The starting design is a nanobody that sits against a mostly helical, arginine-rich face of its target, the diversity-generating retroelement protein Avd from Chloroflexota.

Target sequence: MSESPIFVKTYDLIQWLLPRTLKFSREYRFALAVPIQNHAFALQRCLIEAARANEKRETAYHLRQADVELTLLRYKIRLSRDLRVLNFQGYEHAGRLIDEVGRLLGGWMKQRGVDDAKAS

Starting nanobody: QVQLVESGGGLVQAGGSLRLSCAASGSVSKFYLIGWYRQAPGKQREVVATSFSTGATEYADSVKGRFTISRDNDKNTVDLQMNNLKPEDTADYYCRALEEVSIFSEISYWGQGTQVTVSS

The two are predicted to dock like this:
């Protein structure tokens, strides 16, 4: 199976986020750095599970979970900016990576007919 | 409607100084940030310095210690003092103001730019 673009872009997102969140100040390691990392890995897991699913309903479930994880990641990245743990340039870069994954996820959900107010 | 007008660009020898000014036509109090960006020929636009509504500032690594961003509330301007200029600072310089409409919705306003050329 050749790598679809969403898996490549999700890997790129993780590859950028890990070293950047390791630079977060110690006070925010468990409140922001670790949860951000966990959301990114959980997103990747959900996408893999959606691709491996044998039934349309199971695929839809995992795509919805991926969307939840991406949304939570976006909120924590915004919070990292607001608390000045992540500078504005880093916030904008993370946003571009997240948006690219979001566009691909939205396209996949639409292709599968997953009814989600956020996807429409 | 917000309009931003840059001024102060020109030709200067290496080691010299310039002061750029960004005049805003609307109230600056509604902007989350006002900042300076630059674009050299054949390169992507990059952030140079940012002034946040909180009073915080951020600088690109390449200009730290040489450039200073400041607000003049009386003139309704945001200025960029550029010292110890290098040929690498040659670019079109743009002012940007960012208005947050909602937590994930933003409007950017851009000026038309002012050219800075640093000769050796």
């Amino acid at each position: 199976m050749s790598e679809s673009p969403i898996f490549v872009k999700t890997y790129d997102l993780i590859q950028w986020l890990l070293p950047r969140t390791l630079k977060f100040s110690r006070e925010y390691r468990f409140a922001l750095a670790v949860p951000i990392q966990n959301h990114a890995f959980a997103l990747q897991r959900c996408l893999i599970e959606a691709a491996r699913a044998n039934e349309k309903r199971e695929t839809a479930y995992h795509l919805r979970q991926a969307d939840v994880e991406l949304t939570l990641l976006r909120y924590k990245i915004r919070l990292s900016r607001d608390l000045r743990v992540l500078n504005f340039q880093g916030y904008e870069h993370a946003g571009r990576l997240i948006d690219e994954v979001g566009r691909l996820l939205g396209g996949w959900m639409k292709q599968r007919g997953v009814d989600d107010a956020k996807a429409s | 409607q917000v309009q931003l007008v840059e001024s102060g660009g020109g030709l200067v020898q290496a080691g010299g100084s310039l002061r750029l000014s960004c005049a805003a036509s609307g109230s600056v109090s509604k902007f989350y940030l006002i900042g300076w960006y630059r674009q050299a020929p054949g390169k992507q636009r990059e952030v140079v310095a940012t002034s946040f509504s909180t009073g915080a500032t951020e600088y690109a690594d390449s200009v730290k210690g040489r450039f200073t961003i400041s607000r003049d509330n009386d003139k309704n301007t945001v200025d960029l003092q550029m010292n110890n200029l290098k040929p690498e600072d040659t670019a079109d310089y743009y002012c940007r103001a960012l208005e947050e409409v909602s937590i994930f919705s933003e409007i950017s306003y851009w000026g038309q730019g002012t050219q800075v050329t640093v000769s050796s």

Numbering runs sequentially along each chain, without an antibody scheme. The binder's Tyr32 and Leu33 (CDR1) and Phe52 (CDR2) gather around target Phe88. In its CDR3, Ile103 and Phe104 lie against target Tyr75 and Arg78, while Arg96, Glu100 and Glu106 form salt bridges. However plausible, the structures and binding effects described here are computed, not measured.

## Variant 1: S105R

Binder Ser105, in CDR3, has no lasting contact with the target. What does S105R do?

Predicted binding is essentially unchanged. The arginine finds no steady partner either, and serine stays.

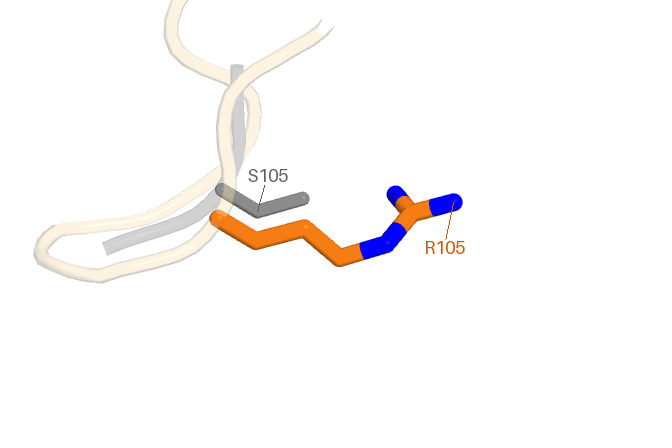
S105R, with no target residue near enough to draw; close-ups show old side chains in gray, new ones in orange and target residues in blue. Here and below, any dashes link polar atoms that lie close in one sampled model; the discussion ignores those that don't recur across predictions.

## Variant 2: F104L and E106L

Binder Phe104 rests on target Arg74, Tyr75 and Arg78, and binder Glu106 pairs with target Arg81. What if both become leucine?

The result is a predicted gain, and both substitutions are carried forward. Leu104 still meets target Arg74 and Tyr75, while Leu106 only grazes target Arg78 and Tyr91. Binder Tyr32 leaves target Phe88 for Arg78 and a hydrogen bond to Asp82, and framework Tyr37 bonds to target Glu92. These contacts may outweigh the bridges to target Arg81 lost at binder positions 100 and 106, though neither substitution can be credited alone.

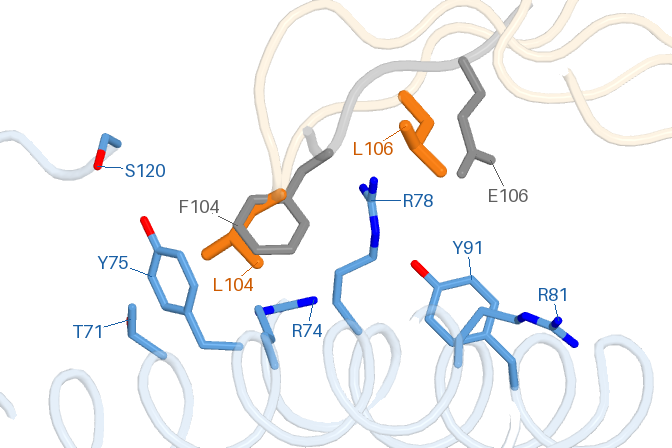
F104L and E106L, with target Arg74, Tyr75, Arg78, Arg81 and Tyr91.

## Variant 3: Y32R

Binder Tyr32 now lies against target Arg78 and hydrogen-bonds to Asp82. How does Y32R fare?

It brings a large predicted loss. Arg32 keeps the contact with target Arg78, forms a salt bridge to Asp82 and bonds to Tyr91. However, binder Tyr37 and Glu58 lose hydrogen bonds, and framework Val47 leaves target Gln89. The new pairing seems to come at the expense of the wider fit.

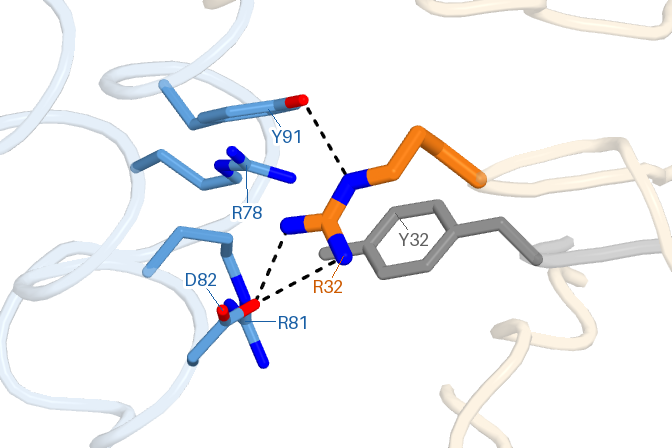
Y32R, with target Arg78, Arg81, Asp82 and Tyr91.

## Variant 4: T50S and I103P

Binder Thr50, in CDR2, brushes target Phe88. Binder Ile103 contacts target Tyr75 and Arg78, its backbone hydrogen-bonding to the latter. What follows from T50S with I103P?

A large predicted loss follows, with no reliable placement of the nanobody. Proline may distort the bonded backbone, but the two effects cannot be separated.

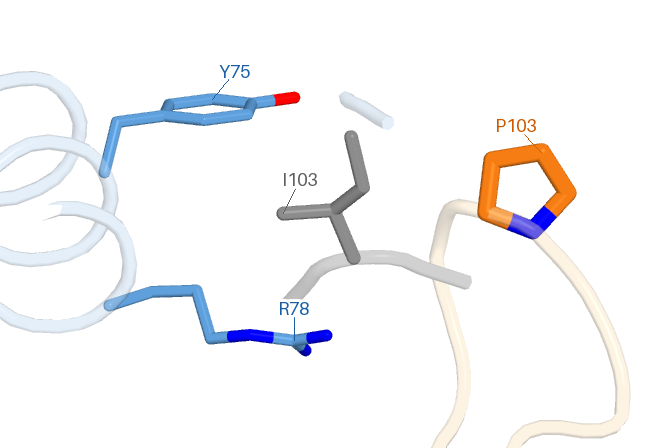
I103P laid onto the earlier design's pose, with target Tyr75 and Arg78.

## Variant 5: R96K

Binder Arg96 forms a salt bridge with target Glu92. What happens with R96K, which keeps the charge?

The predicted loss is large, and the binding arrangement becomes uncertain. The bridge probably depends on arginine's reach and its flat group of hydrogen-bond donors.

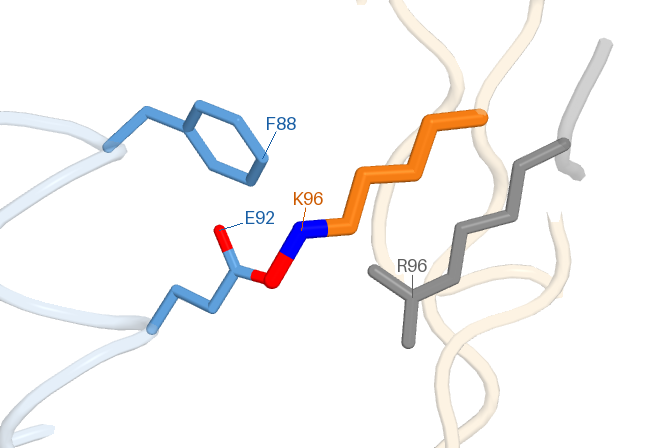
R96K, with target Phe88 and Glu92.

## Variant 6: Y32L and F52L

Binder Tyr32 engages target Arg78 and Asp82, while binder Phe52 leans on target Arg81 and Phe88. What if leucines replace both rings?

This variant suffers a large predicted loss and has no dependable pose. Leucine offers neither a hydroxyl nor a flat face to lay against arginine, so either substitution could be responsible.

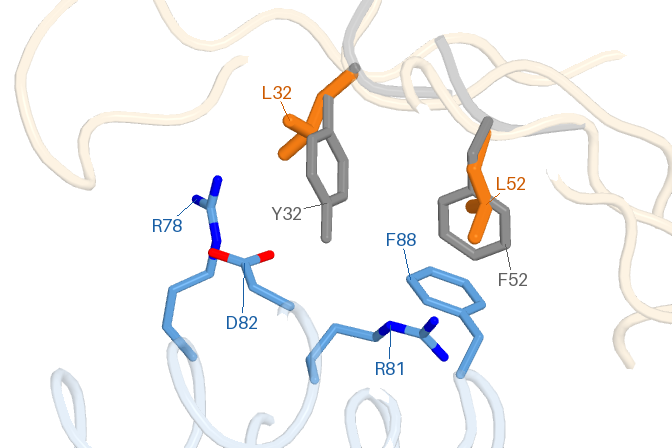
Y32L and F52L laid onto the earlier design's pose, with target Arg78, Arg81, Asp82 and Phe88.

## Variant 7: E58Q and L106V

Binder Glu58, in CDR2, pairs with target Arg81, touches Asn87 and hydrogen-bonds to the Phe88 backbone. Binder Leu106 skims target Arg78 and Tyr91. What do E58Q and L106V do?

Together they cause a large predicted loss, leaving the contacts unresolved. Neutralizing the glutamate is a likely cause, although the valine may contribute.

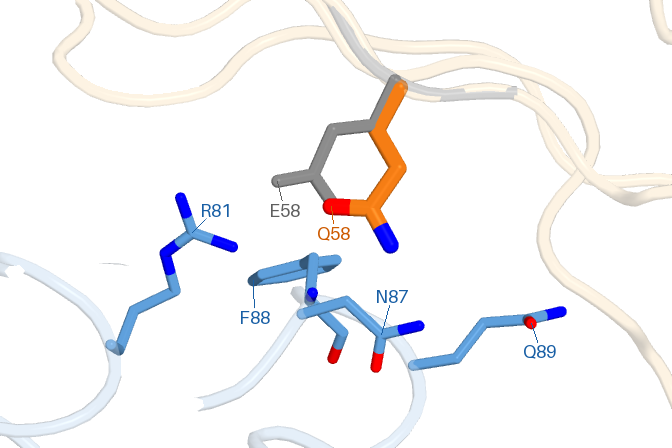
E58Q laid onto the earlier design's pose, with target Arg81, Asn87, Phe88 and Gln89.

## Variant 8: T50N

Binder Thr50 only just reaches target Phe88. How does T50N compare?

It gives a large predicted loss and no trustworthy pose. So light a contact does not explain this; perhaps threonine's branched shape supports the binder's strand.

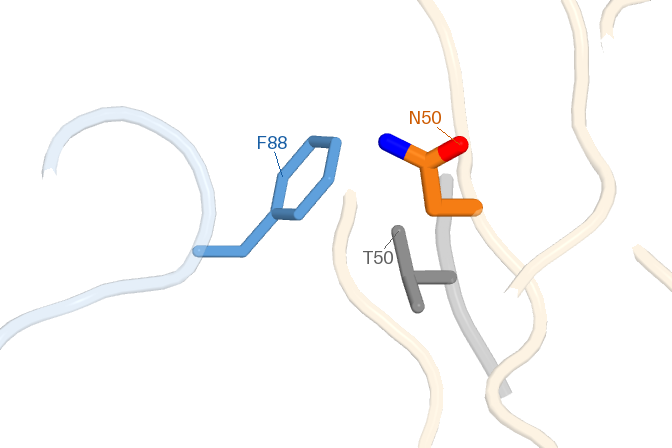
T50N, with target Phe88.

## Variant 9: I103T and L104E

Between them, binder Ile103 and Leu104 cover target Arg74, Tyr75 and Arg78. What comes of I103T with L104E?

A large loss is predicted, without a clear docking position. Despite its positive charges, this patch may prefer nonpolar partners for its tyrosine ring and arginine stems.

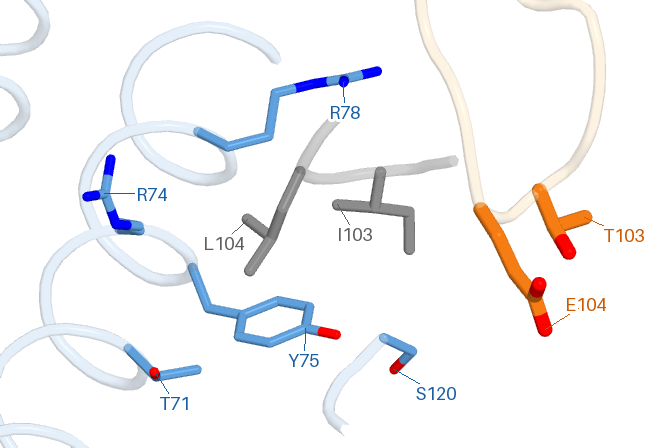
I103T and L104E laid onto the earlier design's pose, with target Thr71, Arg74, Tyr75 and Arg78.

## Variant 10: E58F

Binder Glu58 contacts target Arg81, Asn87 and the Phe88 backbone. What does E58F do?

The outcome is a large predicted loss, and the nanobody cannot be placed with confidence. Phenylalanine can make neither the salt bridge nor the hydrogen bond, which suggests, as Variant 7 does, that the carboxylate matters.

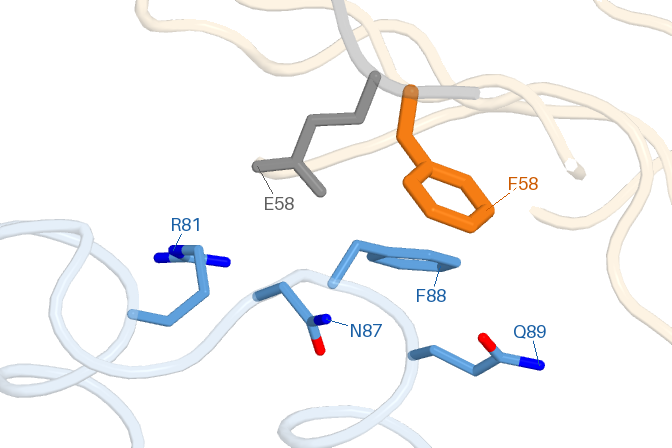
E58F, with target Arg81, Asn87, Phe88 and Gln89.

## Variant 11: Y32I and L98V

Binder Tyr32 meets target Arg78 and Asp82, and Leu98 in CDR3 meets target Phe88. How do Y32I and L98V fare?

They produce a predicted loss, and the pose shifts. Val98 still contacts target Phe88, but Ile32 hardly reaches target Arg81 and Phe88. Binder Glu100 picks up target Arg81 and Tyr91, while binder Tyr37, Val47 and Phe52 each lose a contact. Removing the tyrosine may let the nanobody slide.

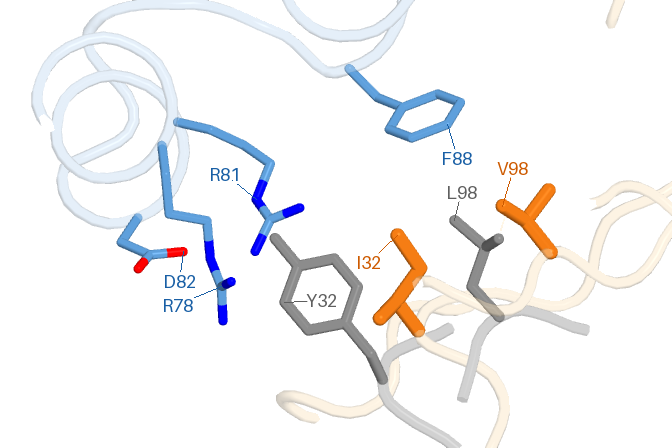
Y32I and L98V, with target Arg78, Arg81, Asp82 and Phe88.

## Variant 12: A56Y

Binder Ala56, in CDR2, makes faint contact with target Arg84. What does A56Y change?

It yields a predicted gain and becomes the best design so far. Tyr56 lies against target Arg84, probably supplying a broad surface that alanine's methyl group lacks.

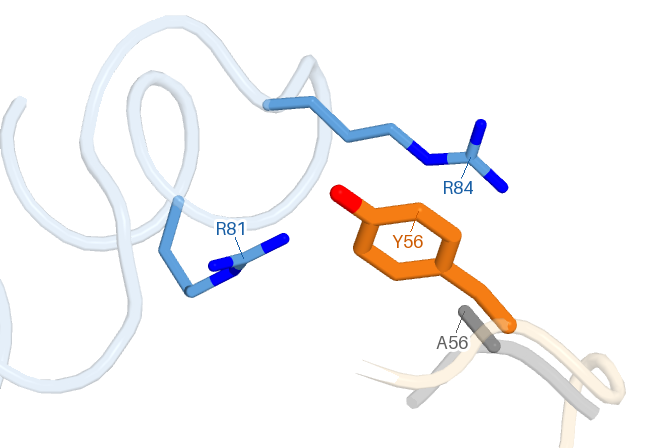
A56Y, with target Arg81 and Arg84.

## Variant 13: L33V and Y56K

Binder Leu33 touches target Phe88, and binder Tyr56 touches target Arg84. What happens with L33V and Y56K?

The pair shows a large predicted loss and no settled pose. Lysine may be repelled by target Arg81 and Arg84, though this variant does not isolate its effect.

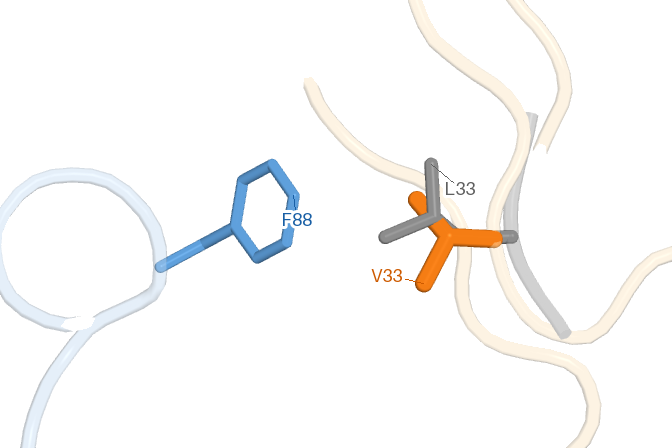
L33V laid onto the earlier design's pose, with target Phe88.

## Variant 14: L33I and Y56E

The same two binder residues face target Phe88 and Arg84. What about L33I with Y56E?

Predicted binding holds about level, and neither substitution is kept. Ile33 stays on target Phe88, joined by binder Thr50, and Glu56 forms salt bridges with target Arg81 and Arg84. Charge pairing may roughly make up for the missing ring.

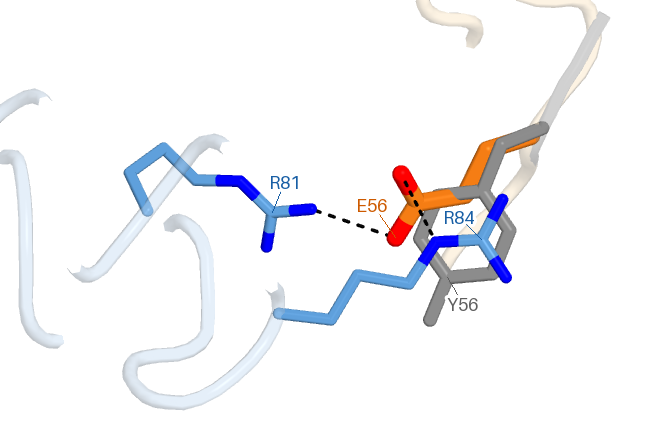
Y56E, with target Arg81 and Arg84.

## Variant 15: S105R

Binder Ser105 still has no steady partner. What does S105R do in the design carrying Tyr56?

This time there is a large predicted loss, with the pose in doubt. The contacts do not explain the difference from Variant 1, a warning that a neutral result may not transfer between designs.

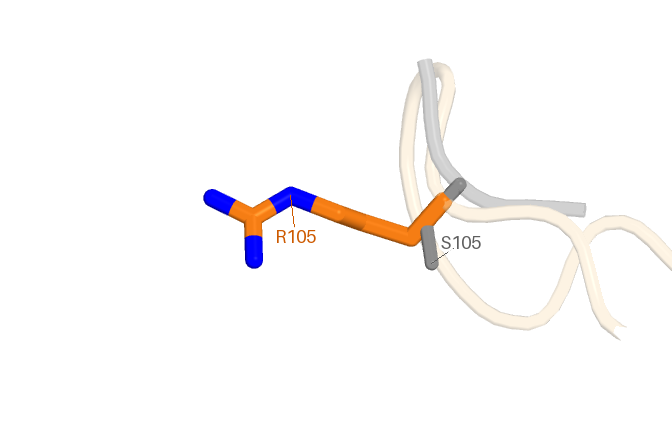
S105R laid onto the earlier design's pose, with no target residue near enough to draw.

## Variant 16: F52M and I103V

Binder Phe52 rests on target Arg81 and Phe88. Binder Ile103 touches target Tyr75 and bonds through its backbone to Arg78. How do F52M and I103V fare?

They lead to a large predicted loss, and no convincing complex emerges. Both positions stay nonpolar, so shape probably matters at one or both.

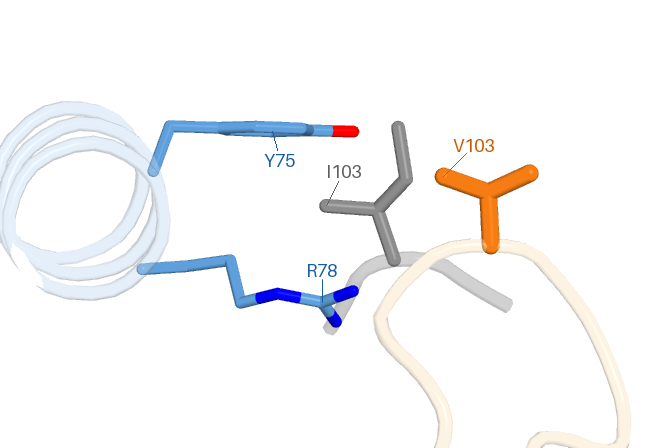
I103V laid onto the earlier design's pose, with target Tyr75 and Arg78.

## Variant 17: Y32F

Binder Tyr32 lies on target Arg78 and bonds to Asp82. What is the effect of Y32F?

A large predicted loss results, with no secure placement. Only the hydroxyl is removed, which points to its bond with target Asp82 as an anchor.

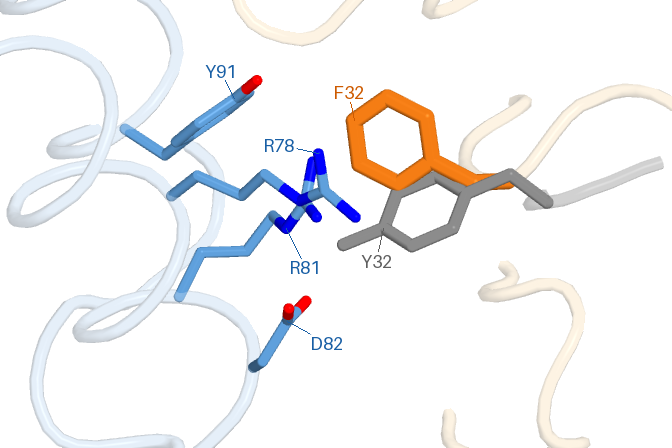
Y32F, with target Arg78, Arg81, Asp82 and Tyr91.

## Variant 18: R96L and L106R

Binder Arg96 pairs with target Glu92, while binder Leu106 grazes target Arg78 and Tyr91. What if the two side chains trade places?

The swap gives a large predicted loss. Leu96 contacts target Phe88 and Arg106 contacts target Gly95, but the salt bridge is gone. Binder Phe52 also leaves target Phe88, binder Ile103 loses its backbone bond, and framework Arg45 approaches the target's own Arg96. The new packing apparently cannot offset these costs.

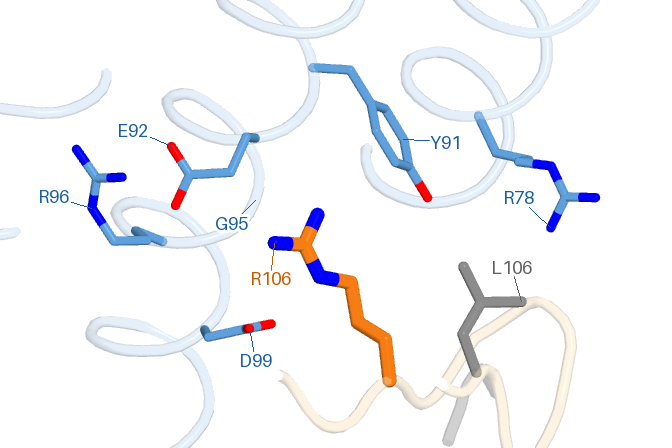
L106R, with target Arg78, Tyr91, Glu92, Gly95, Arg96 and Asp99.

## Variant 19: L33V and S53R

Binder Leu33 sits against target Phe88, and Ser53 in CDR2 has no lasting contact. What do L33V and S53R do?

They bring a predicted gain, and both are kept. Val33 remains on target Phe88, joined by binder Thr50, and binder Tyr32 adds a hydrogen bond to target Arg78. Arg53 lies near that same arginine, a meeting of like charges that does not explain the gain. A closer fit nearby may, but neither substitution is tested alone.

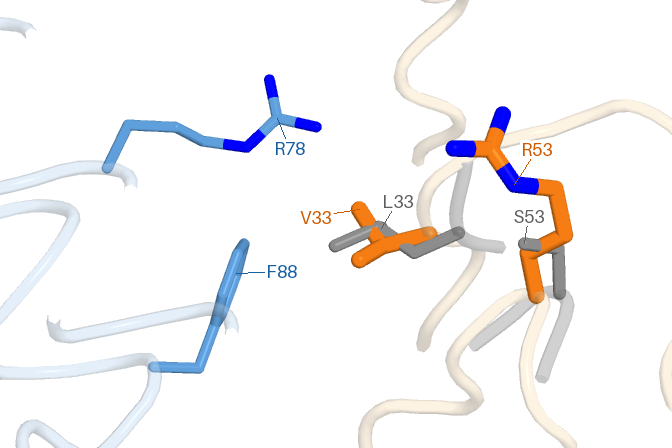
L33V and S53R, with target Arg78 and Phe88.

## What the target wants

Variant 19 is the best design overall, carrying L33V, S53R, A56Y, F104L and E106L. It shows a large predicted gain over the start, with moderate confidence in the modelled interface.

Final nanobody: QVQLVESGGGLVQAGGSLRLSCAASGSVSKFYVIGWYRQAPGKQREVVATSFRTGYTEYADSVKGRFTISRDNDKNTVDLQMNNLKPEDTADYYCRALEEVSILSLISYWGQGTQVTVSS

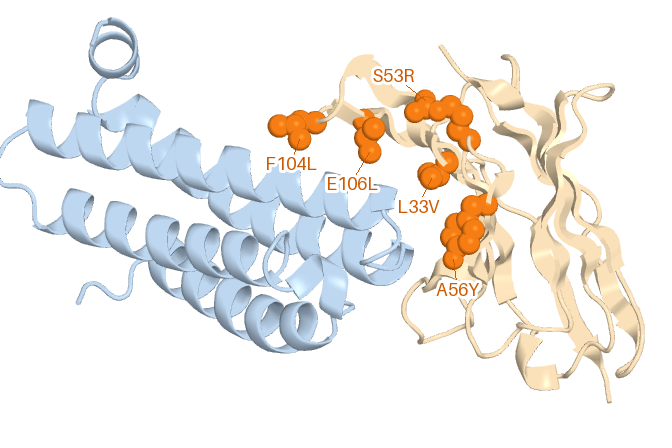
The final complex, with the target in pale blue, the binder in pale orange and side chains that differ from the start as orange spheres.

The predictions favor three specific polar anchors on the binder: tyrosine at 32 for target Arg78 and Asp82, glutamate at 58 for target Arg81 and the Phe88 backbone, and arginine at 96 for target Glu92. Binder Tyr37 and Glu100 add links to target Glu92 and Arg78, respectively.

They also favor close packing, with binder Val33, Thr50, Phe52 and Leu98 around target Phe88, and binder Ile103 and Leu104 over target Tyr75 and its neighboring arginines. Binder position 56 suits a tyrosine against target Arg84, with glutamate comparable when paired with L33I.

They disfavor even conservative changes at the anchors, as well as asparagine at binder position 50. On the weaker evidence of paired substitutions, they also argue against lysine at 56, removing the ring at 52, proline or smaller side chains at 103, and glutamate at 104.